Antibody substitutions at an interface with L-rhamnose mutarotase

Target, L-rhamnose mutarotase from Pseudomonadota: MKTFVRILDLKDDDRLIEEYKRHHKAVWPQVIQSLRKTGVIDMNIYAFGNRLVMLLATEDEYQPEDAFQQYLSFDPACVEWEEKMGQYQQPVPGAPPGAKWVSMECCFSLSDYQ

Starting antibody Fv, with the heavy and light chains each numbered sequentially: VH: QVQLVQSGSELKKPGASVKVSCKASGYTFTDFMIHWVRQAPGQGLEWMGWISTESGEPTYADDFKGRFVFSLDTSVSTAYLQISSLKAEDTAVYYCARLLRLGYKGDYWGQGTLVTVSS VL: DIVMTQSPLSLPVTPGEPASISCKSSQSLLSLDFNINLLAWYLQKPGQSPQLLIYWASNRASGVPDRFSGSGSGTDFTLKISRVEAEDVGVYYCKQSLEGIAFGQGTKLEIK

Predicted starting complex, target first:
């Protein structure tokens, strides 16, 4: 099992933040199915203000460099979902050009110690 | 089926205003942004910007900040382009479109609205 | 802003011959999140709205004949027509959708 932590901002507007959260209580079934096909075991998205943190757990065979392209290819609904979500989102400060979700470096792991 | 149907052609004098409508059908209007694209006679396509149908927040390309205003009426699934203080160089076909930025489907264009500005 | 530069701007072609159109962007169009190039090709036939031909640089849209092909990545992209037909007349545009939208200047394809 692999784990990833990623960040993304929402536009800093309370109504848009609440609408984003509301849409994620009823995610389209085709999106869920396509995420699982890429090897995602679990995905949790947390919000503080307009900052989102995604905790992603995947199968060992999961290939992060190809996963989102595969996800978009499995069902056209995934492209539409990402376009819909794009109305709420903005890059985090310092994000590379073209990035949406930015991967975070793990800088401390307790399991490395006795 | 997804359709974008625009209002009819307009003939205007310099200094007047025009409001072009774009009525969407066949999908949930607030799910996708509406883009506006200009094409002057014999010229290429110019992206003017887009409006979030969820928030009503417009984003304008640099050359279109000023006299061009995007707006919505979500109760009738309609987007609007208003151009104030019309100039002869505003003579163009104006398209609304549902352009997918990621995309391989759902790219839908209105039929275009010719706005002619002449004295 | 991302600038899209097409060449040639005018392309007279004998029917049955191949055609090739270049599109260059001022920066890479590779989406880091999706690992895809956000480059599309459109055909605008006379008197019509633009029609999507190619998406993600190389994928044909539904209903597009297989004589149309797209290639390239990063900043350099090419649309090829293996055998030009009379119905292919019109103006071809590349479009980037990585940051906002920008179109190339257009390439007018004409039968000579």

All structures and effects described here are computed predictions, and no binding has been measured.

1. Heavy L102R/light I36L scores far below the starting design, which remains the reference, the best design so far. In the reference, heavy L102 rests against target V79 and its backbone hydrogen-bonds to target E83, while light I36 touches target Q69. The variant cannot be placed reliably on the target, so its contacts are unknown. Putting a charge against valine is chemically the harsher change, but this trial cannot separate the two substitutions.

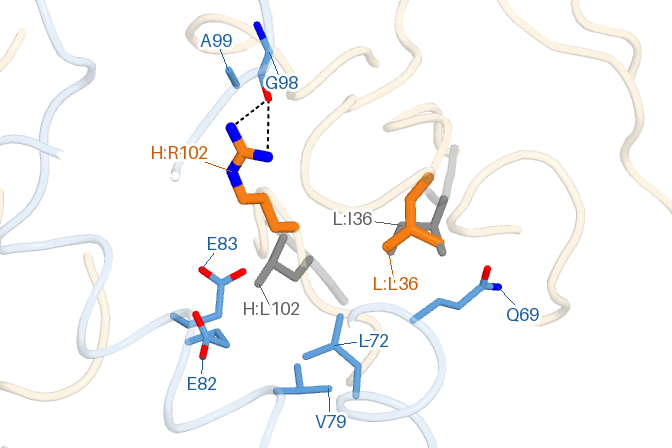
Heavy L102R/light I36L is shown with target Q69, V79 and E83, with old side chains in gray, new ones in orange and target residues in blue. Only one of the repeated predictions is pictured each time, with dashes for its possible hydrogen bonds; a bond that most other predictions lack is treated as absent in the text.

2. With heavy F32H/M33R, predicted binding is weaker, and the reference is unchanged. Heavy F32 originally lies across target E80 and E83, and heavy M33 against target Q87. The pair trades two nonpolar side chains for a polar ring and a positive charge. No dependable bound structure emerges, and either substitution could be responsible.

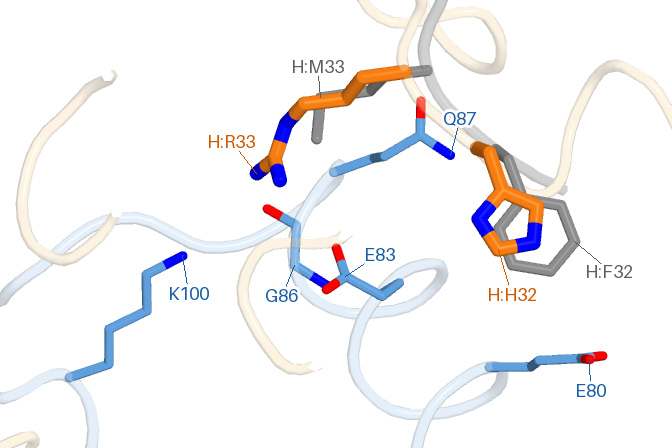
Heavy F32H/M33R is shown with target E80, E83, G86 and Q87.

3. Heavy M33R alone is predicted to strengthen binding, and the variant becomes the reference. Arginine keeps methionine's contact with target Q87 and adds a salt bridge to target E83 and a hydrogen bond to the backbone of target G86. Its long chain can still pack while its charged tip reaches polar partners. This apparently outweighs losses elsewhere, including the backbone hydrogen bond from heavy L102 to target E83. Suspicion for trial 2 now falls on heavy F32H, alone or in combination.

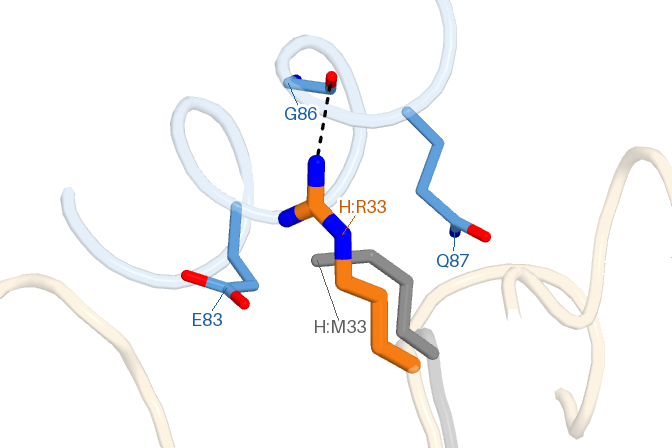
Heavy M33R is shown with target E83, G86 and Q87.

4. The predicted effect of heavy F32Y/Y104F is negative, so neither substitution is kept. Heavy F104 covers target P76 and V79 as the tyrosine does, and heavy Y32 keeps its packing while adding a hydrogen bond to target E80. However, salt bridges disappear between heavy R98 and target E80, and between heavy E54 and target R15. A new hydrogen bond has to be weighed against what is lost around it.

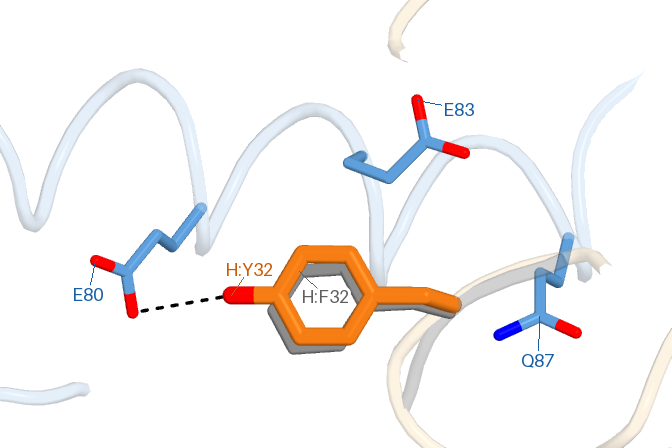
Heavy F32Y is shown with target E80, E83 and Q87.

5. Light S31T/F34V leaves predicted affinity about the same, and the reference stands. Serine and threonine at light 31 both only graze target G98. Light F34 contacts target F68, L72 and E82, whereas the smaller valine reaches only F68. Elsewhere, light W56 and L98 gain packing, while heavy E57 loses a salt bridge to target K11 and light D33 loses packing against target K100. These changes may roughly cancel.

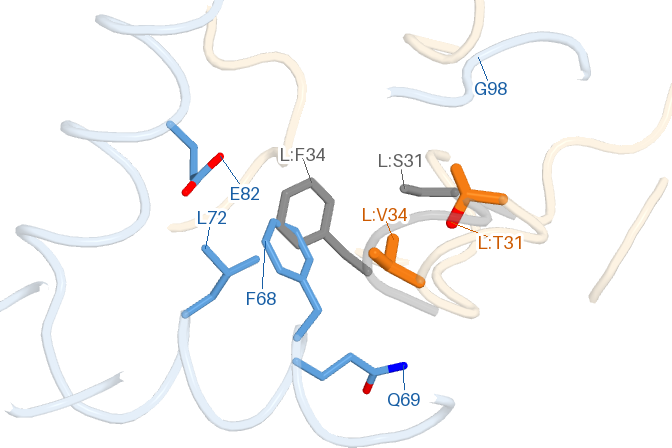
Light S31T/F34V is shown with target F68, L72, E82 and G98.

6. Heavy E57D scores about level with the reference and is not adopted. Glutamate forms a salt bridge with target K11, but aspartate, one methylene shorter, makes no lasting contact with the target. This particular bridge therefore seems to contribute little, as is common when water competes for the charges.

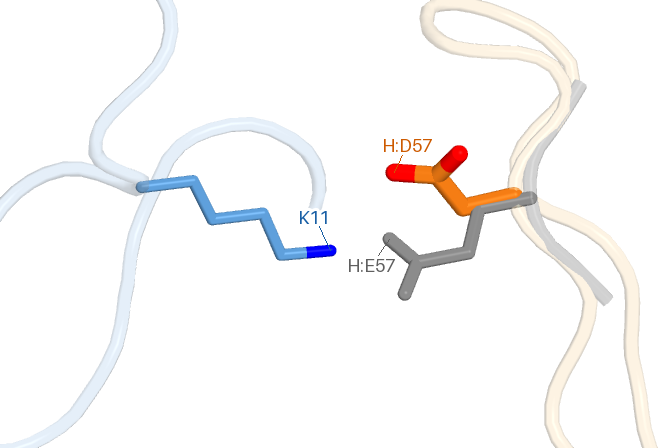
Heavy E57D is shown with target K11.

7. For heavy F32Y alone, predicted affinity is lower, and phenylalanine stays. As in trial 4, the ring still lies against target E80 and E83 and gains a hydrogen bond to E80, while the salt bridges from heavy R98 to target E80 and from heavy E54 to target R15 vanish. The hydroxyl may compete with heavy R98 for the same carboxylate. Heavy Y104F is thus not needed to explain the earlier result.

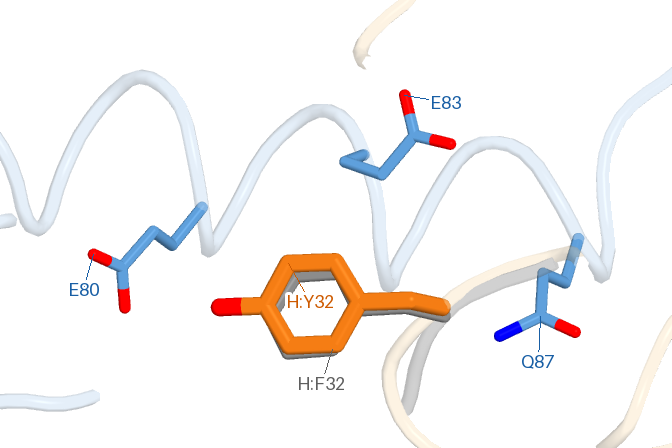
The single substitution heavy F32Y is shown with target E80, E83 and Q87.

8. Light D33K is predicted to weaken binding greatly and is discarded. The aspartate fits against target A99 and K100 and hydrogen-bonds to the K100 backbone. With lysine, the prediction settles on no trustworthy arrangement. A plausible reason is that the longer side chain cannot accept a hydrogen bond from the backbone and brings a positive charge toward a loop that already carries a lysine.

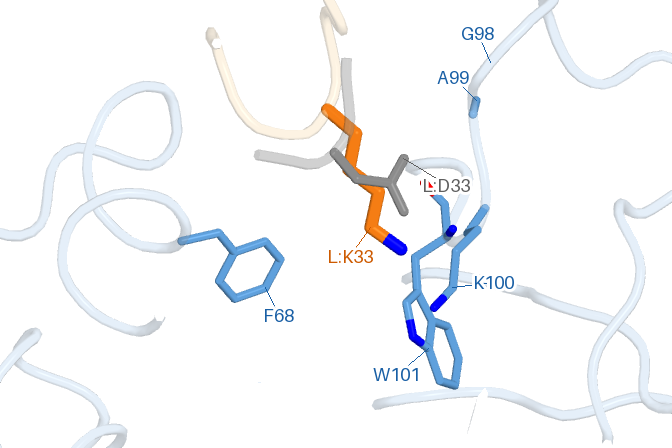
Light D33K is shown with target A99, K100 and W101, the variant laid onto the earlier design's pose.

9. Heavy R101T scores above the reference and is carried forward. The arginine engages target E83 only through a backbone hydrogen bond. Threonine preserves that bond, adds another through its hydroxyl and packs against the glutamate, although heavy L102 loses contact with target L72. A short, well-placed donor appears to serve this acid better than a positive side chain that forms no salt bridge with it.

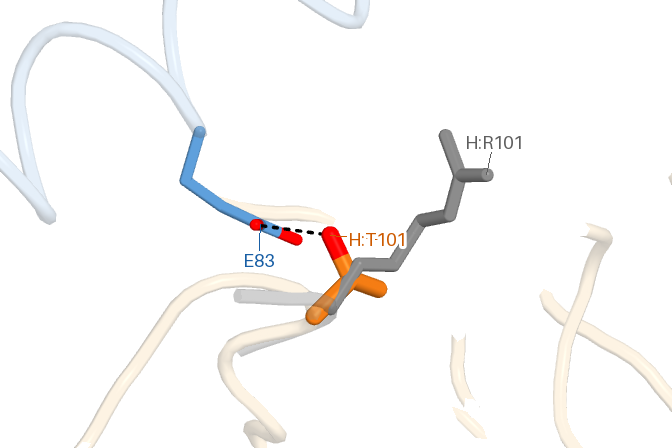
Heavy R101T is shown with target E83.

10. Predicted binding is far weaker with light F34D, so the reference keeps phenylalanine. The ring lies against target F68, L72 and E82, whereas aspartate only brushes target F68, G98 and K100. The antibody shifts on the target: light L32 leaves target P96 and A99, and light D33 loses its hydrogen bond to the target K100 backbone. Since valine is tolerated in trial 5, the likely problem is a charge on a largely nonpolar patch, more than the loss of size.

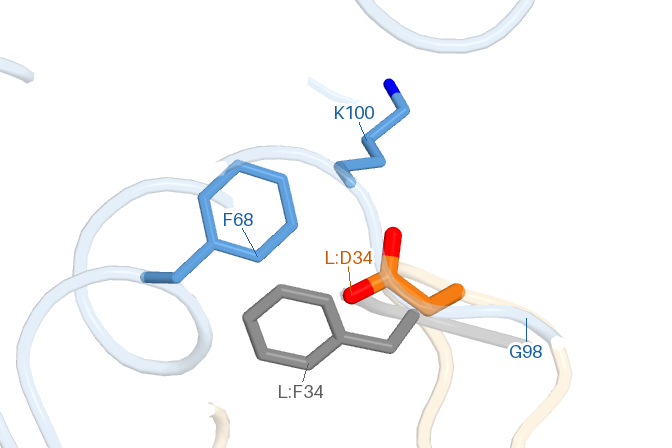
Light F34D is shown with target F68, G98 and K100, the old binder laid onto the new pose.

11. Heavy S52E/L100S has a positive predicted effect, and both substitutions enter the reference. At heavy 52, serine's hydrogen bond to target Q87 gives way to packing against that residue and a salt bridge to target K11. Heavy R33 also now sits near that lysine, a repulsion the new glutamate may soften. At heavy 100, leucine's packing against target V79 and E83 is exchanged for a hydrogen bond to E83. Both changes supply a charged target residue with a suitable partner, and neither can be credited alone.

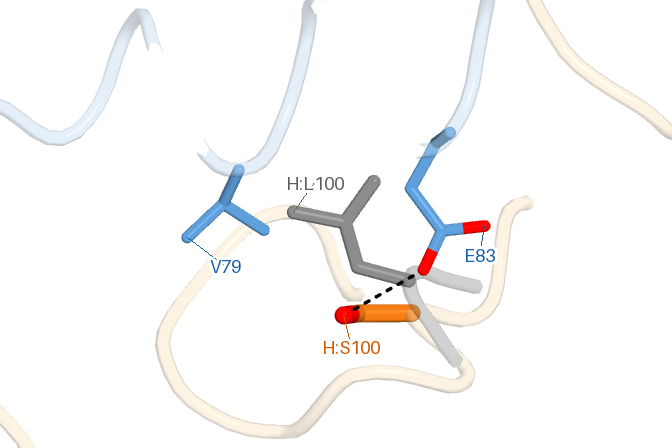
Heavy L100S is shown with target V79 and E83.

12. With heavy D31N/S100T, predicted binding is essentially unchanged, and the pair is not retained. Heavy N31 gives up aspartate's salt bridge to target K84 but hydrogen-bonds to target E80 and K84. Heavy T100 touches target E83 without serine's hydrogen bond. Meanwhile, heavy E54 switches its salt bridge from target R15 to K84 and escapes the like charge of target E19. The polar network seems to rearrange with little net gain.

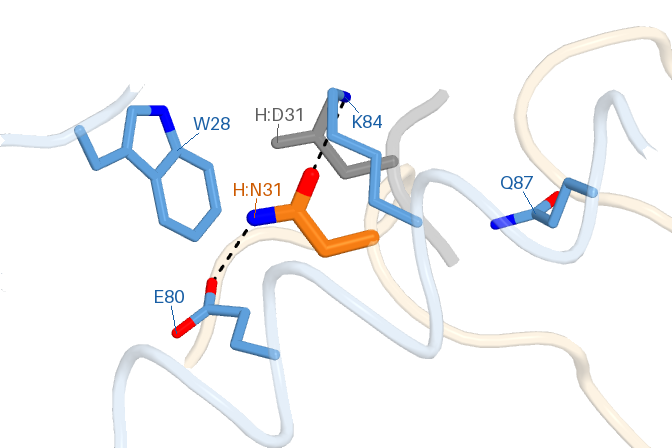
Heavy D31N is shown with target W28, E80, K84 and Q87.

13. Heavy F32H scores below the reference and is set aside. Phenylalanine spans target E80 and E83, but the smaller histidine contacts only E80, and the salt bridge from heavy R98 to that residue is lost. Tyrosine costs the same bridge, which suggests that a plain nonpolar ring best supports this arrangement. The result also fits the suspicion about trial 2.

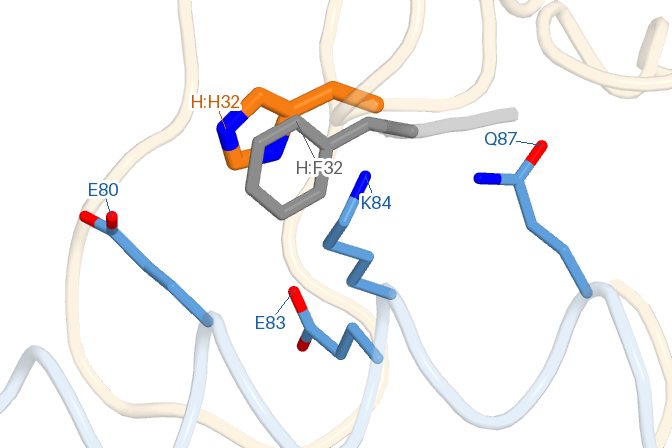
Heavy F32H is shown with target E80, E83, K84 and Q87.

14. The predicted effect of light I36L is neutral, and isoleucine remains. Both isomers lie against target Q69, and light D33 loses its contact with target A99 at no evident cost. This points to heavy L102R as the likely cause of the large drop in trial 1, although the reference has changed since then.

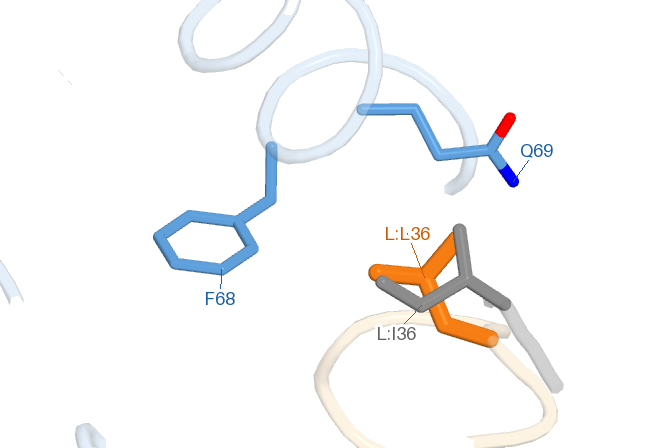
Light I36L is shown with target F68 and Q69.

The best design overall carries heavy M33R/S52E/L100S/R101T and an unchanged light chain. It scores far above the starting design, and its interface is predicted with confidence.

Final sequence: VH: QVQLVQSGSELKKPGASVKVSCKASGYTFTDFRIHWVRQAPGQGLEWMGWIETESGEPTYADDFKGRFVFSLDTSVSTAYLQISSLKAEDTAVYYCARLSTLGYKGDYWGQGTLVTVSS VL: DIVMTQSPLSLPVTPGEPASISCKSSQSLLSLDFNINLLAWYLQKPGQSPQLLIYWASNRASGVPDRFSGSGSGTDFTLKISRVEAEDVGVYYCKQSLEGIAFGQGTKLEIK

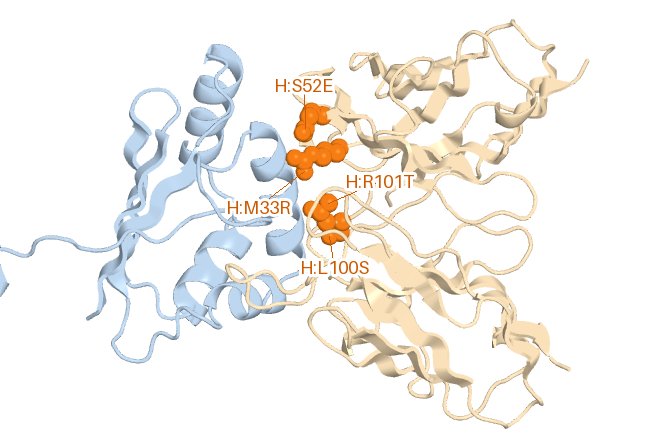
The whole final complex is shown with the target in pale blue, the antibody in pale orange and the side chains of heavy M33R/S52E/L100S/R101T as orange spheres.

Against this target, the predictions favor a polar heavy-chain network around target E83 and Q87. Small hydroxyl side chains at heavy 100 and 101 hydrogen-bond to target E83, and arginine at heavy 33 reaches target G86 and Q87. Glutamate at heavy 52 pairs with target K11, although it is tested only together with serine at heavy 100. Among the side chains tried at heavy 32, phenylalanine is preferred, leaving heavy R98 paired with target E80. On the light chain, the predictions favor aspartate at 33 for the target K100 backbone and a nonpolar side chain at 34 for target F68.

They disfavor tyrosine or histidine at heavy 32, lysine at light 33, aspartate at light 34 and probably arginine at heavy 102. The conservative substitutions tried at heavy 31 and 57 and at light 31 and 36 bring no clear predicted gain.